Student: The target is an ABC transporter related protein from Rhodomicrobium.

Its sequence is: MALALEDVTLKAGRATLLKDVSFAVEPGRLVAVLGPNGAGKSTALSVLAGDLKPQSGRVVIDGRDMATVAKSELARVRAVVGQHAAMSFPLTAYEVVALGAHPFAGPERDDIVEESMAAMDVLHLAGRDYPTLSGGERQRIQIARALVQLRPAAKDGARRYLLMDEPTAHLDLKHKILALECARAFADAGGGVLCILHDLGLAQEFSDEIVLLKAGAVFSDGASGNTLTGETISALFEIPVWRSKSLLATL

The starting minibinder is: MRLIAEEVRIKDDPRPIVAAARVADDDDPDSPYTVLLYDPDAKGFADRKLVDVREYTRSELII

Computed backbone of the complex, before any changes:
Amino acid sequence: MALALEDVTLKAGRATLLKDVSFAVEPGRLVAVLGPNGAGKSTALSVLAGDLKPQSGRVVIDGRDMATVAKSELARVRAVVGQHAAMSFPLTAYEVVALGAHPFAGPERDDIVEESMAAMDVLHLAGRDYPTLSGGERQRIQIARALVQLRPAAKDGARRYLLMDEPTAHLDLKHKILALECARAFADAGGGVLCILHDLGLAQEFSDEIVLLKAGAVFSDGASGNTLTGETISALFEIPVWRSKSLLATL
Amino acid sequence: MRLIAEEVRIKDDPRPIVAAARVADDDDPDSPYTVLLYDPDAKGFADRKLVDVREYTRSELII
């Protein structure tokens, strides 16, 4: 059982954004996706989430073709943390997290919302207007919202998937670690996690598996300890091998 | 998914309801919105009290 891309190709006009991309996010595992800018990382995440339809291939969730799964059912089993549009209303941080809480009612909803906000070190911001917050504060609030969204699936023993596009962007070191520890704990509790990351050390430290994308294709993938080598990093980012080995040696 | 917040009303409910909604990244009229429902007796947005969070399809809402 997994959330997976199977032979996915996606085009936009004349450009091929993904070409024959296959990889899986298994329950209990954290997959880090790395690669140069323009490698197709965010596109792959959007296809995996069911937000973008591929030209060929398919997305499989727990043995089912995702194209056959109702959107309301998907929302209960997978959550996405990515970029967000500007709001026309000044929702509070609490209300933004509460958008994840639709299956709960009354005091239980409030407890779950507050628990997730405390875990992300944003409970003290609960009354603040979301648009007034920093990018890092908004990011942590979105992670909290996603955790609330997936809480009913965990309660029912269902499979659940957390997909995060650069969740450590805009965060200082303390909060980068907090976000990834949260993702690790989600995986350790039986969830499937995908994180797009740029930091090699964080990817190696927190992930079980690494997928390297280049030019819309899987360049290399495997266990985190086996995938980040001087040779693969040199070829992926087009830097001298000695530079890649030096960077990896400091991990 | 995109986070969008706007004022909406629910079709076939004669009361205006001040709520925020989240929309998926597609234009599917059956994609769920998550709607914050406030106490209808509140005296405006500043006094709002969250009473429920529910899921609606786009076709069930007036935006």

All structures and effects on binding discussed here are computed predictions, not measurements.

What happens with the binder replacement R48N?

Tutor: R48 sits in a loop and forms a salt bridge with the target's E95. The replacement is predicted to be harmful, so the starting design remains the parent, the best design so far. The variant cannot be placed reliably on the target, probably because short, neutral asparagine cannot reproduce the charge pair.

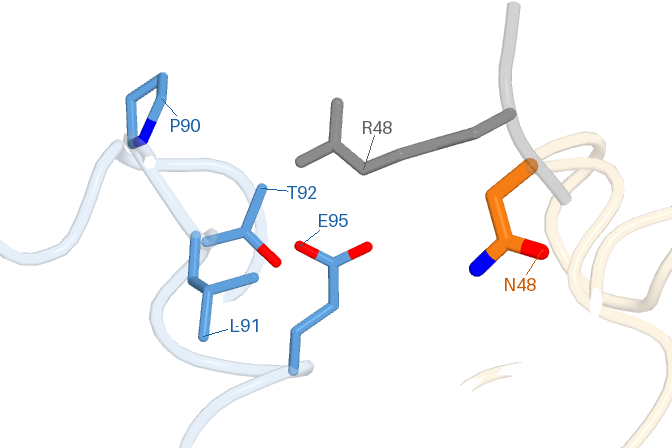
R48N is overlaid on the parent's pose, with the old side chain gray, the new one orange, and target residues P90, L91, T92 and E95 blue. Here and below, any dashes link polar atoms that lie close in one sampled model; the text goes by what most predictions agree on, which may be fewer bonds.

Student: What about D28G?

Tutor: This loop aspartate only grazes the target's K71. Replacing it is predicted to be harmless, but brings no gain and is not kept. Glycine makes no lasting target contact, which suggests that the aspartate contributes little in this parent.

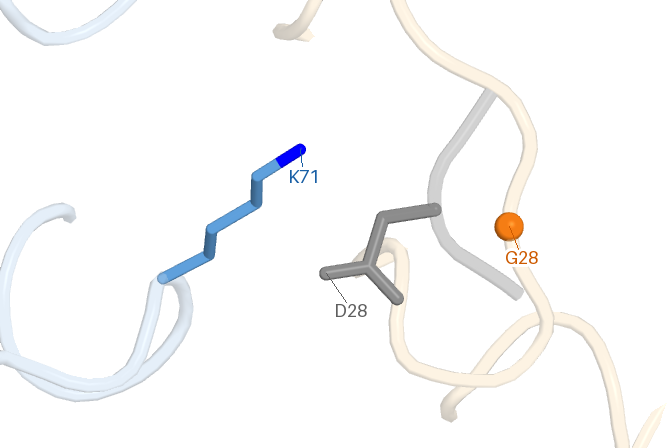
D28G is shown with the target's K71.

Student: How does L36V fare?

Tutor: L36, on the third strand, rests against the target's L91, E95 and L99. Valine is predicted to be harmful here, and no dependable bound arrangement emerges. It is still hydrophobic, but being shorter, it may fail to reach the surface that leucine covers.

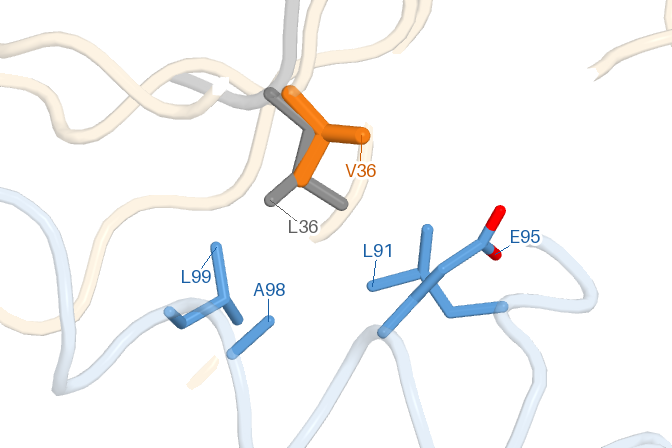
L36V is shown with target residues L91, E95, A98 and L99.

Student: And V51E?

Tutor: V51, on the fourth strand, lightly brushes the target's R109. This replacement is predicted to be harmless, leaving the parent unchanged. The glutamate has a backbone hydrogen bond with R109, and the binder's M1 gains contact with the target's V80. No salt bridge appears, which may explain why the added charge brings no benefit.

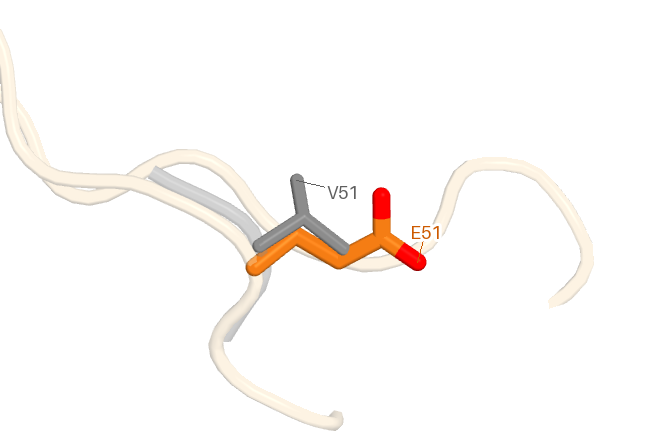
V51E is shown with no target residue near enough to draw.

Student: What does D25S do?

Tutor: D25 is a loop residue in marginal contact with the target's D51. Serine is predicted to be harmless and is not adopted. It skims the target's D51 and K71. Elsewhere, binder E55 gains a hydrogen bond to target H102, while binder P32 loses its packing against K71, so these small shifts may cancel.

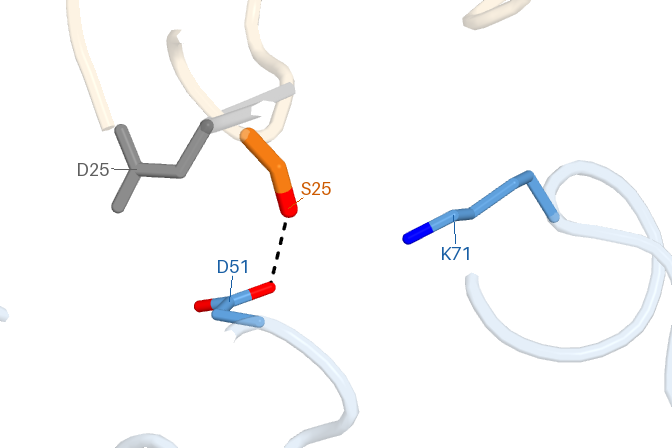
D25S is shown with the target's D51 and K71.

Student: What about M1Y, at the binder's N-terminus?

Tutor: M1 has a backbone hydrogen bond with the target's D51. The change is predicted to be harmless, and the parent stays. Tyrosine lies against the target's A75 and Q149 instead, apparently trading one interaction for others of similar worth.

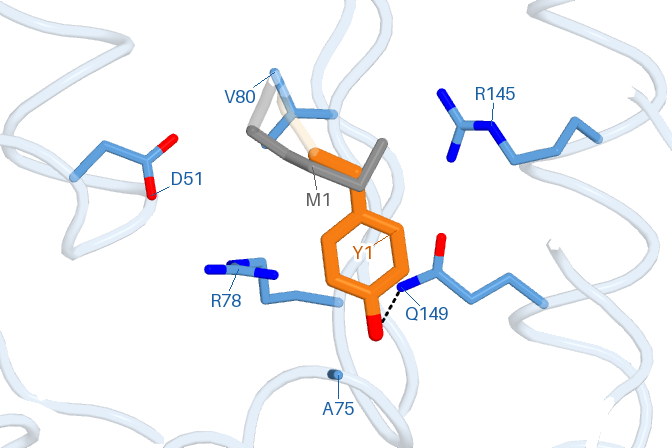
M1Y is shown with target residues including D51, A75 and Q149.

Student: How does R48F compare with the parent?

Tutor: It replaces the arginine paired with the target's E95, and is predicted to be very harmful. No trustworthy complex emerges. Since both a small polar residue and a large aromatic one do worse here, the likely requirement is arginine's positive charge and reach.

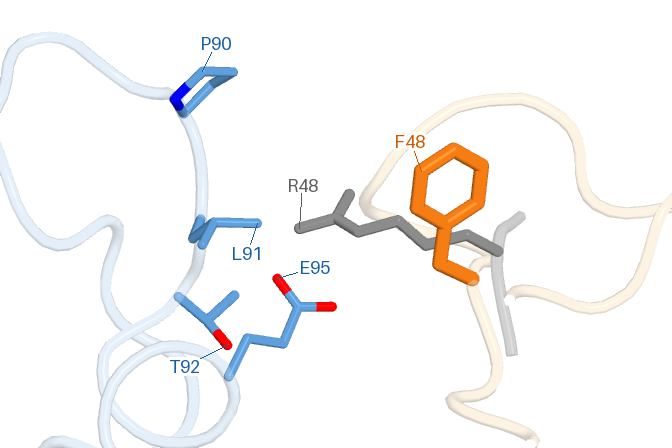
R48F is shown with target residues P90, L91, T92 and E95.

Student: What happens with T34W?

Tutor: T34, on the third strand, touches the target's L99. Tryptophan is predicted to be helpful, and this variant becomes the parent. The new residue contacts the target's A75, L99, G100, H102 and Q149, and hydrogen bonds to H102. The binder's V53 also shifts from target A101 to L99. The broad indole ring probably fills space that threonine leaves empty.

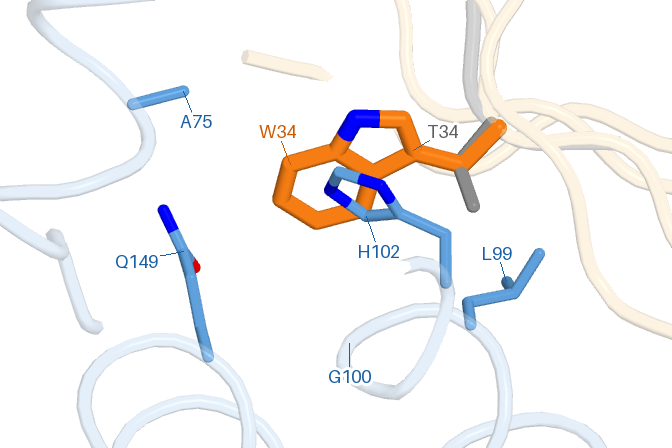
T34W is shown with target residues A75, L99, G100, H102 and Q149.

Student: And L36H on this parent?

Tutor: The leucine still lies against the target's L91, E95 and L99. Histidine is predicted to be very harmful, with no reliable placement of the binder. Its polar ring probably suits the target's leucines poorly. Together with L36V, this suggests that the position needs both reach and a nonpolar side chain.

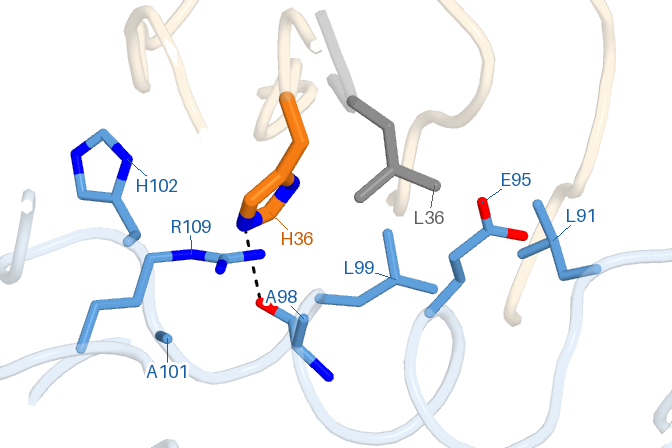
L36H is shown with target residues including L91, E95, A98 and L99.

Student: What does V53I change?

Tutor: V53, on the fourth strand, touches the target's A98, L99 and H102. The extra carbon is predicted to be harmless, but is not carried forward. Isoleucine meets the target's A98, A101, H102 and R109, while the binder's V51 loses a backbone hydrogen bond with R109. The contacts seem to be rearranged without net gain.

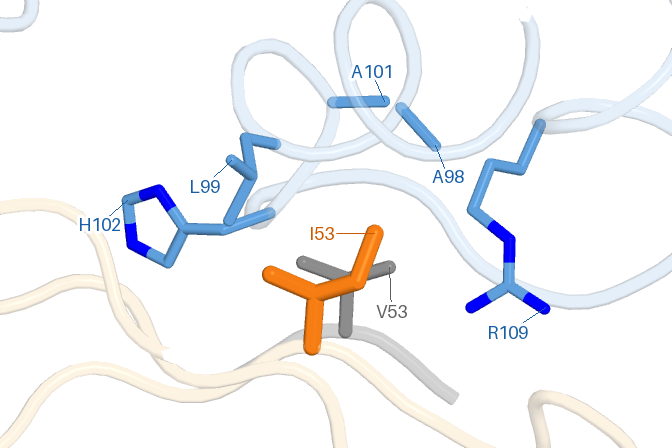
V53I is shown with target residues A98, L99, A101, H102 and R109.

Student: How about A24I?

Tutor: A24 sits in a loop, just within reach of the target's K71. This replacement is predicted to be very helpful, and it joins T34W in the parent. Isoleucine nestles against the target's K71, L74, A75 and R78. Beside it, binder V23 gains contact with target A75, and binder D25 gains packing and a backbone hydrogen bond with target D51.

There are costs: binder W34 loses its contact with target L99 and its hydrogen bond to H102, and binder L36 loses target L91. The larger hydrophobic side chain probably anchors the loop well enough to outweigh them, since even lysine and arginine offer nonpolar stems to pack against.

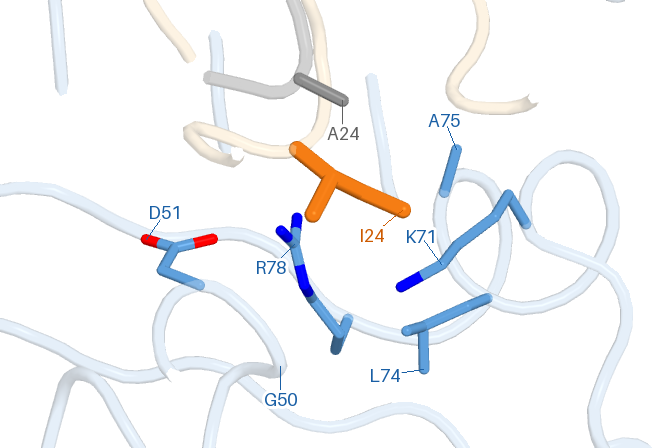
A24I is shown with target residues including K71, L74, A75 and R78.

Student: What happens with E55W?

Tutor: In this parent, E55 on the fourth strand forms a salt bridge with the target's R76, hydrogen bonds to its S72 and leans on its H102. Tryptophan here is predicted to be very harmful. It contacts the target's A75, G100, H102 and Q149, and hydrogen bonds to the backbone of target L99.

The binder's W34 and L36 gain contacts, but its A19, V23 and I24 lose theirs with target L91, A75 and K71, respectively. The new packing probably cannot repay the lost salt bridge, and the ring may compete with W34 for the same surface.

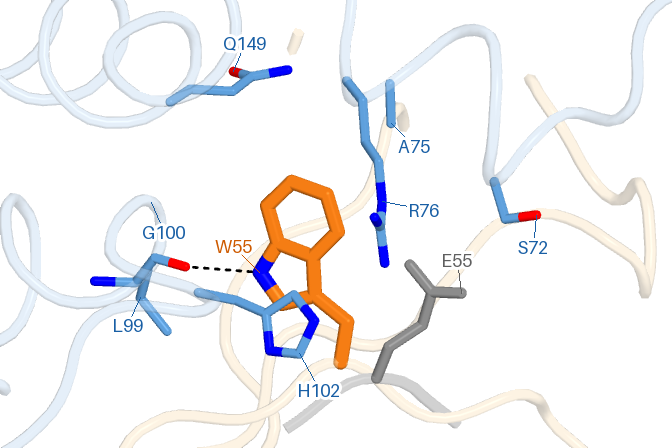
E55W is shown with target residues including S72, R76, L99 and H102.

Student: And E7G?

Tutor: E7 is a loop residue with no persistent target contact. Glycine is predicted to be helpful, so the parent now carries E7G/A24I/T34W. The glycine has no persistent contact either, although the neighboring binder residue E6 now touches the target's F89. A more flexible loop might allow that, but the contacts do not clearly explain the gain.

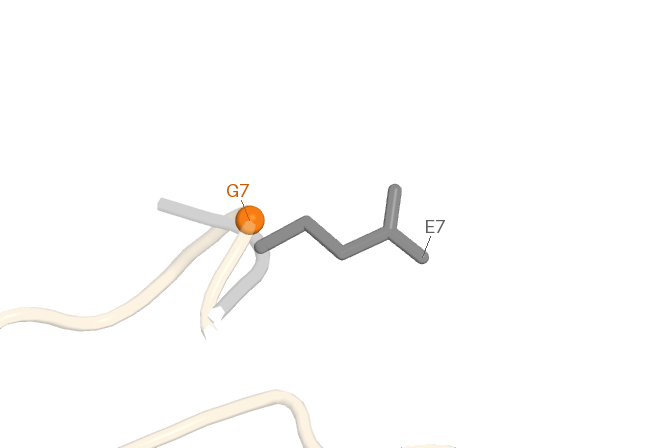
E7G is shown with no target residue near enough to draw.

Student: How does E55L fare?

Tutor: E55 still pairs with the target's R76 and rests against its H102. The replacement is predicted to be very harmful. Leucine touches the target's S72 and H102 but cannot form a salt bridge. The binder's W34 and L36 again gain contacts, while its I24, D26 and S31 lose theirs with target A75, D51 and K71, respectively. Both hydrophobic replacements at this position point to the negative charge as the likely need.

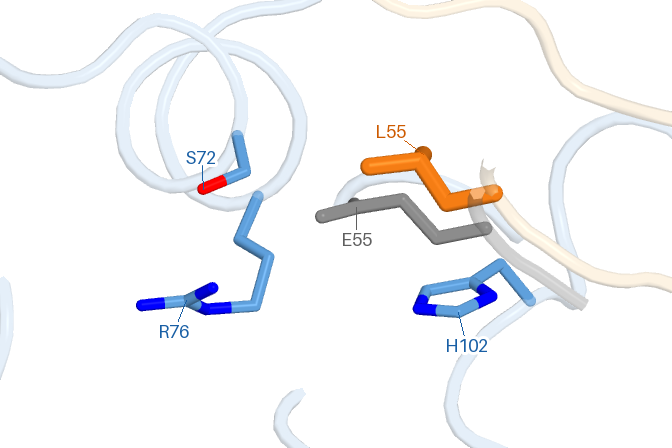
E55L is shown with target residues S72, R76 and H102.

Student: What about W34A?

Tutor: W34 now lies against the target's A75, G100, H102 and Q149. Trimming it to alanine is predicted to be harmful, so tryptophan stays. Alanine reaches only the target's L99 and H102. The binder's V23 and L36 pick up contacts, and its L50 moves from target R109 to Y94, apparently without making up the loss. As with threonine, a small residue seems to leave this site underfilled.

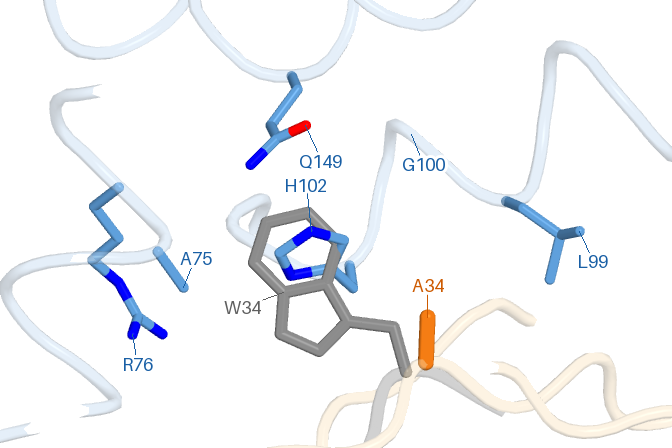
W34A is shown with target residues including A75, L99, G100, H102 and Q149.

Student: What does V18I do?

Tutor: V18, in a loop, touches the target's F89. Isoleucine is predicted to be harmless and is not retained. It touches the same residue, so its extra carbon seems to add little.

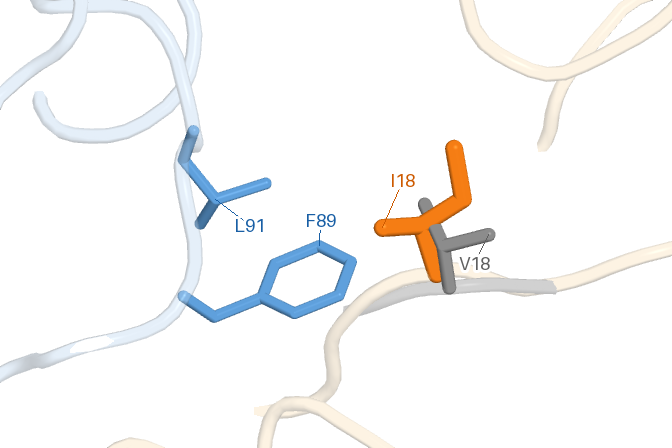
V18I is shown with the target's F89 and L91.

Student: Which design is best overall?

Tutor: The parent carrying E7G/A24I/T34W. It is predicted to bind far better than the starting design, and its interface is modeled with confidence.

Its sequence is: MRLIAEGVRIKDDPRPIVAAARVIDDDDPDSPYWVLLYDPDAKGFADRKLVDVREYTRSELII

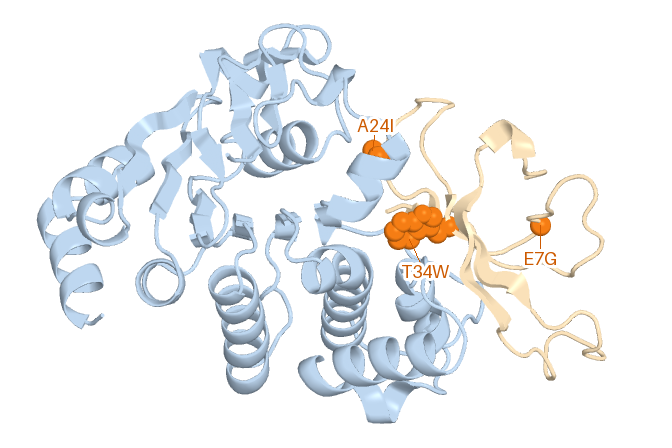
The final complex is shown with the target pale blue, the binder pale orange, and the side chains that differ from the start as orange spheres.

Student: So what does this target want from a binder?

Tutor: The predictions favor well-fitted hydrophobic packing together with specific charge pairs. For packing, they favor isoleucine at binder position 24 against the target's K71, L74, A75 and R78, tryptophan at 34 against its A75, G100, H102 and Q149, and leucine at 36 against its E95, A98 and L99. For charge, they favor arginine at binder position 48 opposite target E95, and glutamate at 55 opposite target R76. Glycine at binder position 7 is also favored, for less certain reasons.

Binder positions 1, 18, 25, 28, 51 and 53 each tolerate the one replacement tried, without gain. The predictions argue against small residues at 24 or 34, a shorter or polar residue at 36, and giving up either salt bridge, even for a side chain that touches more of the target.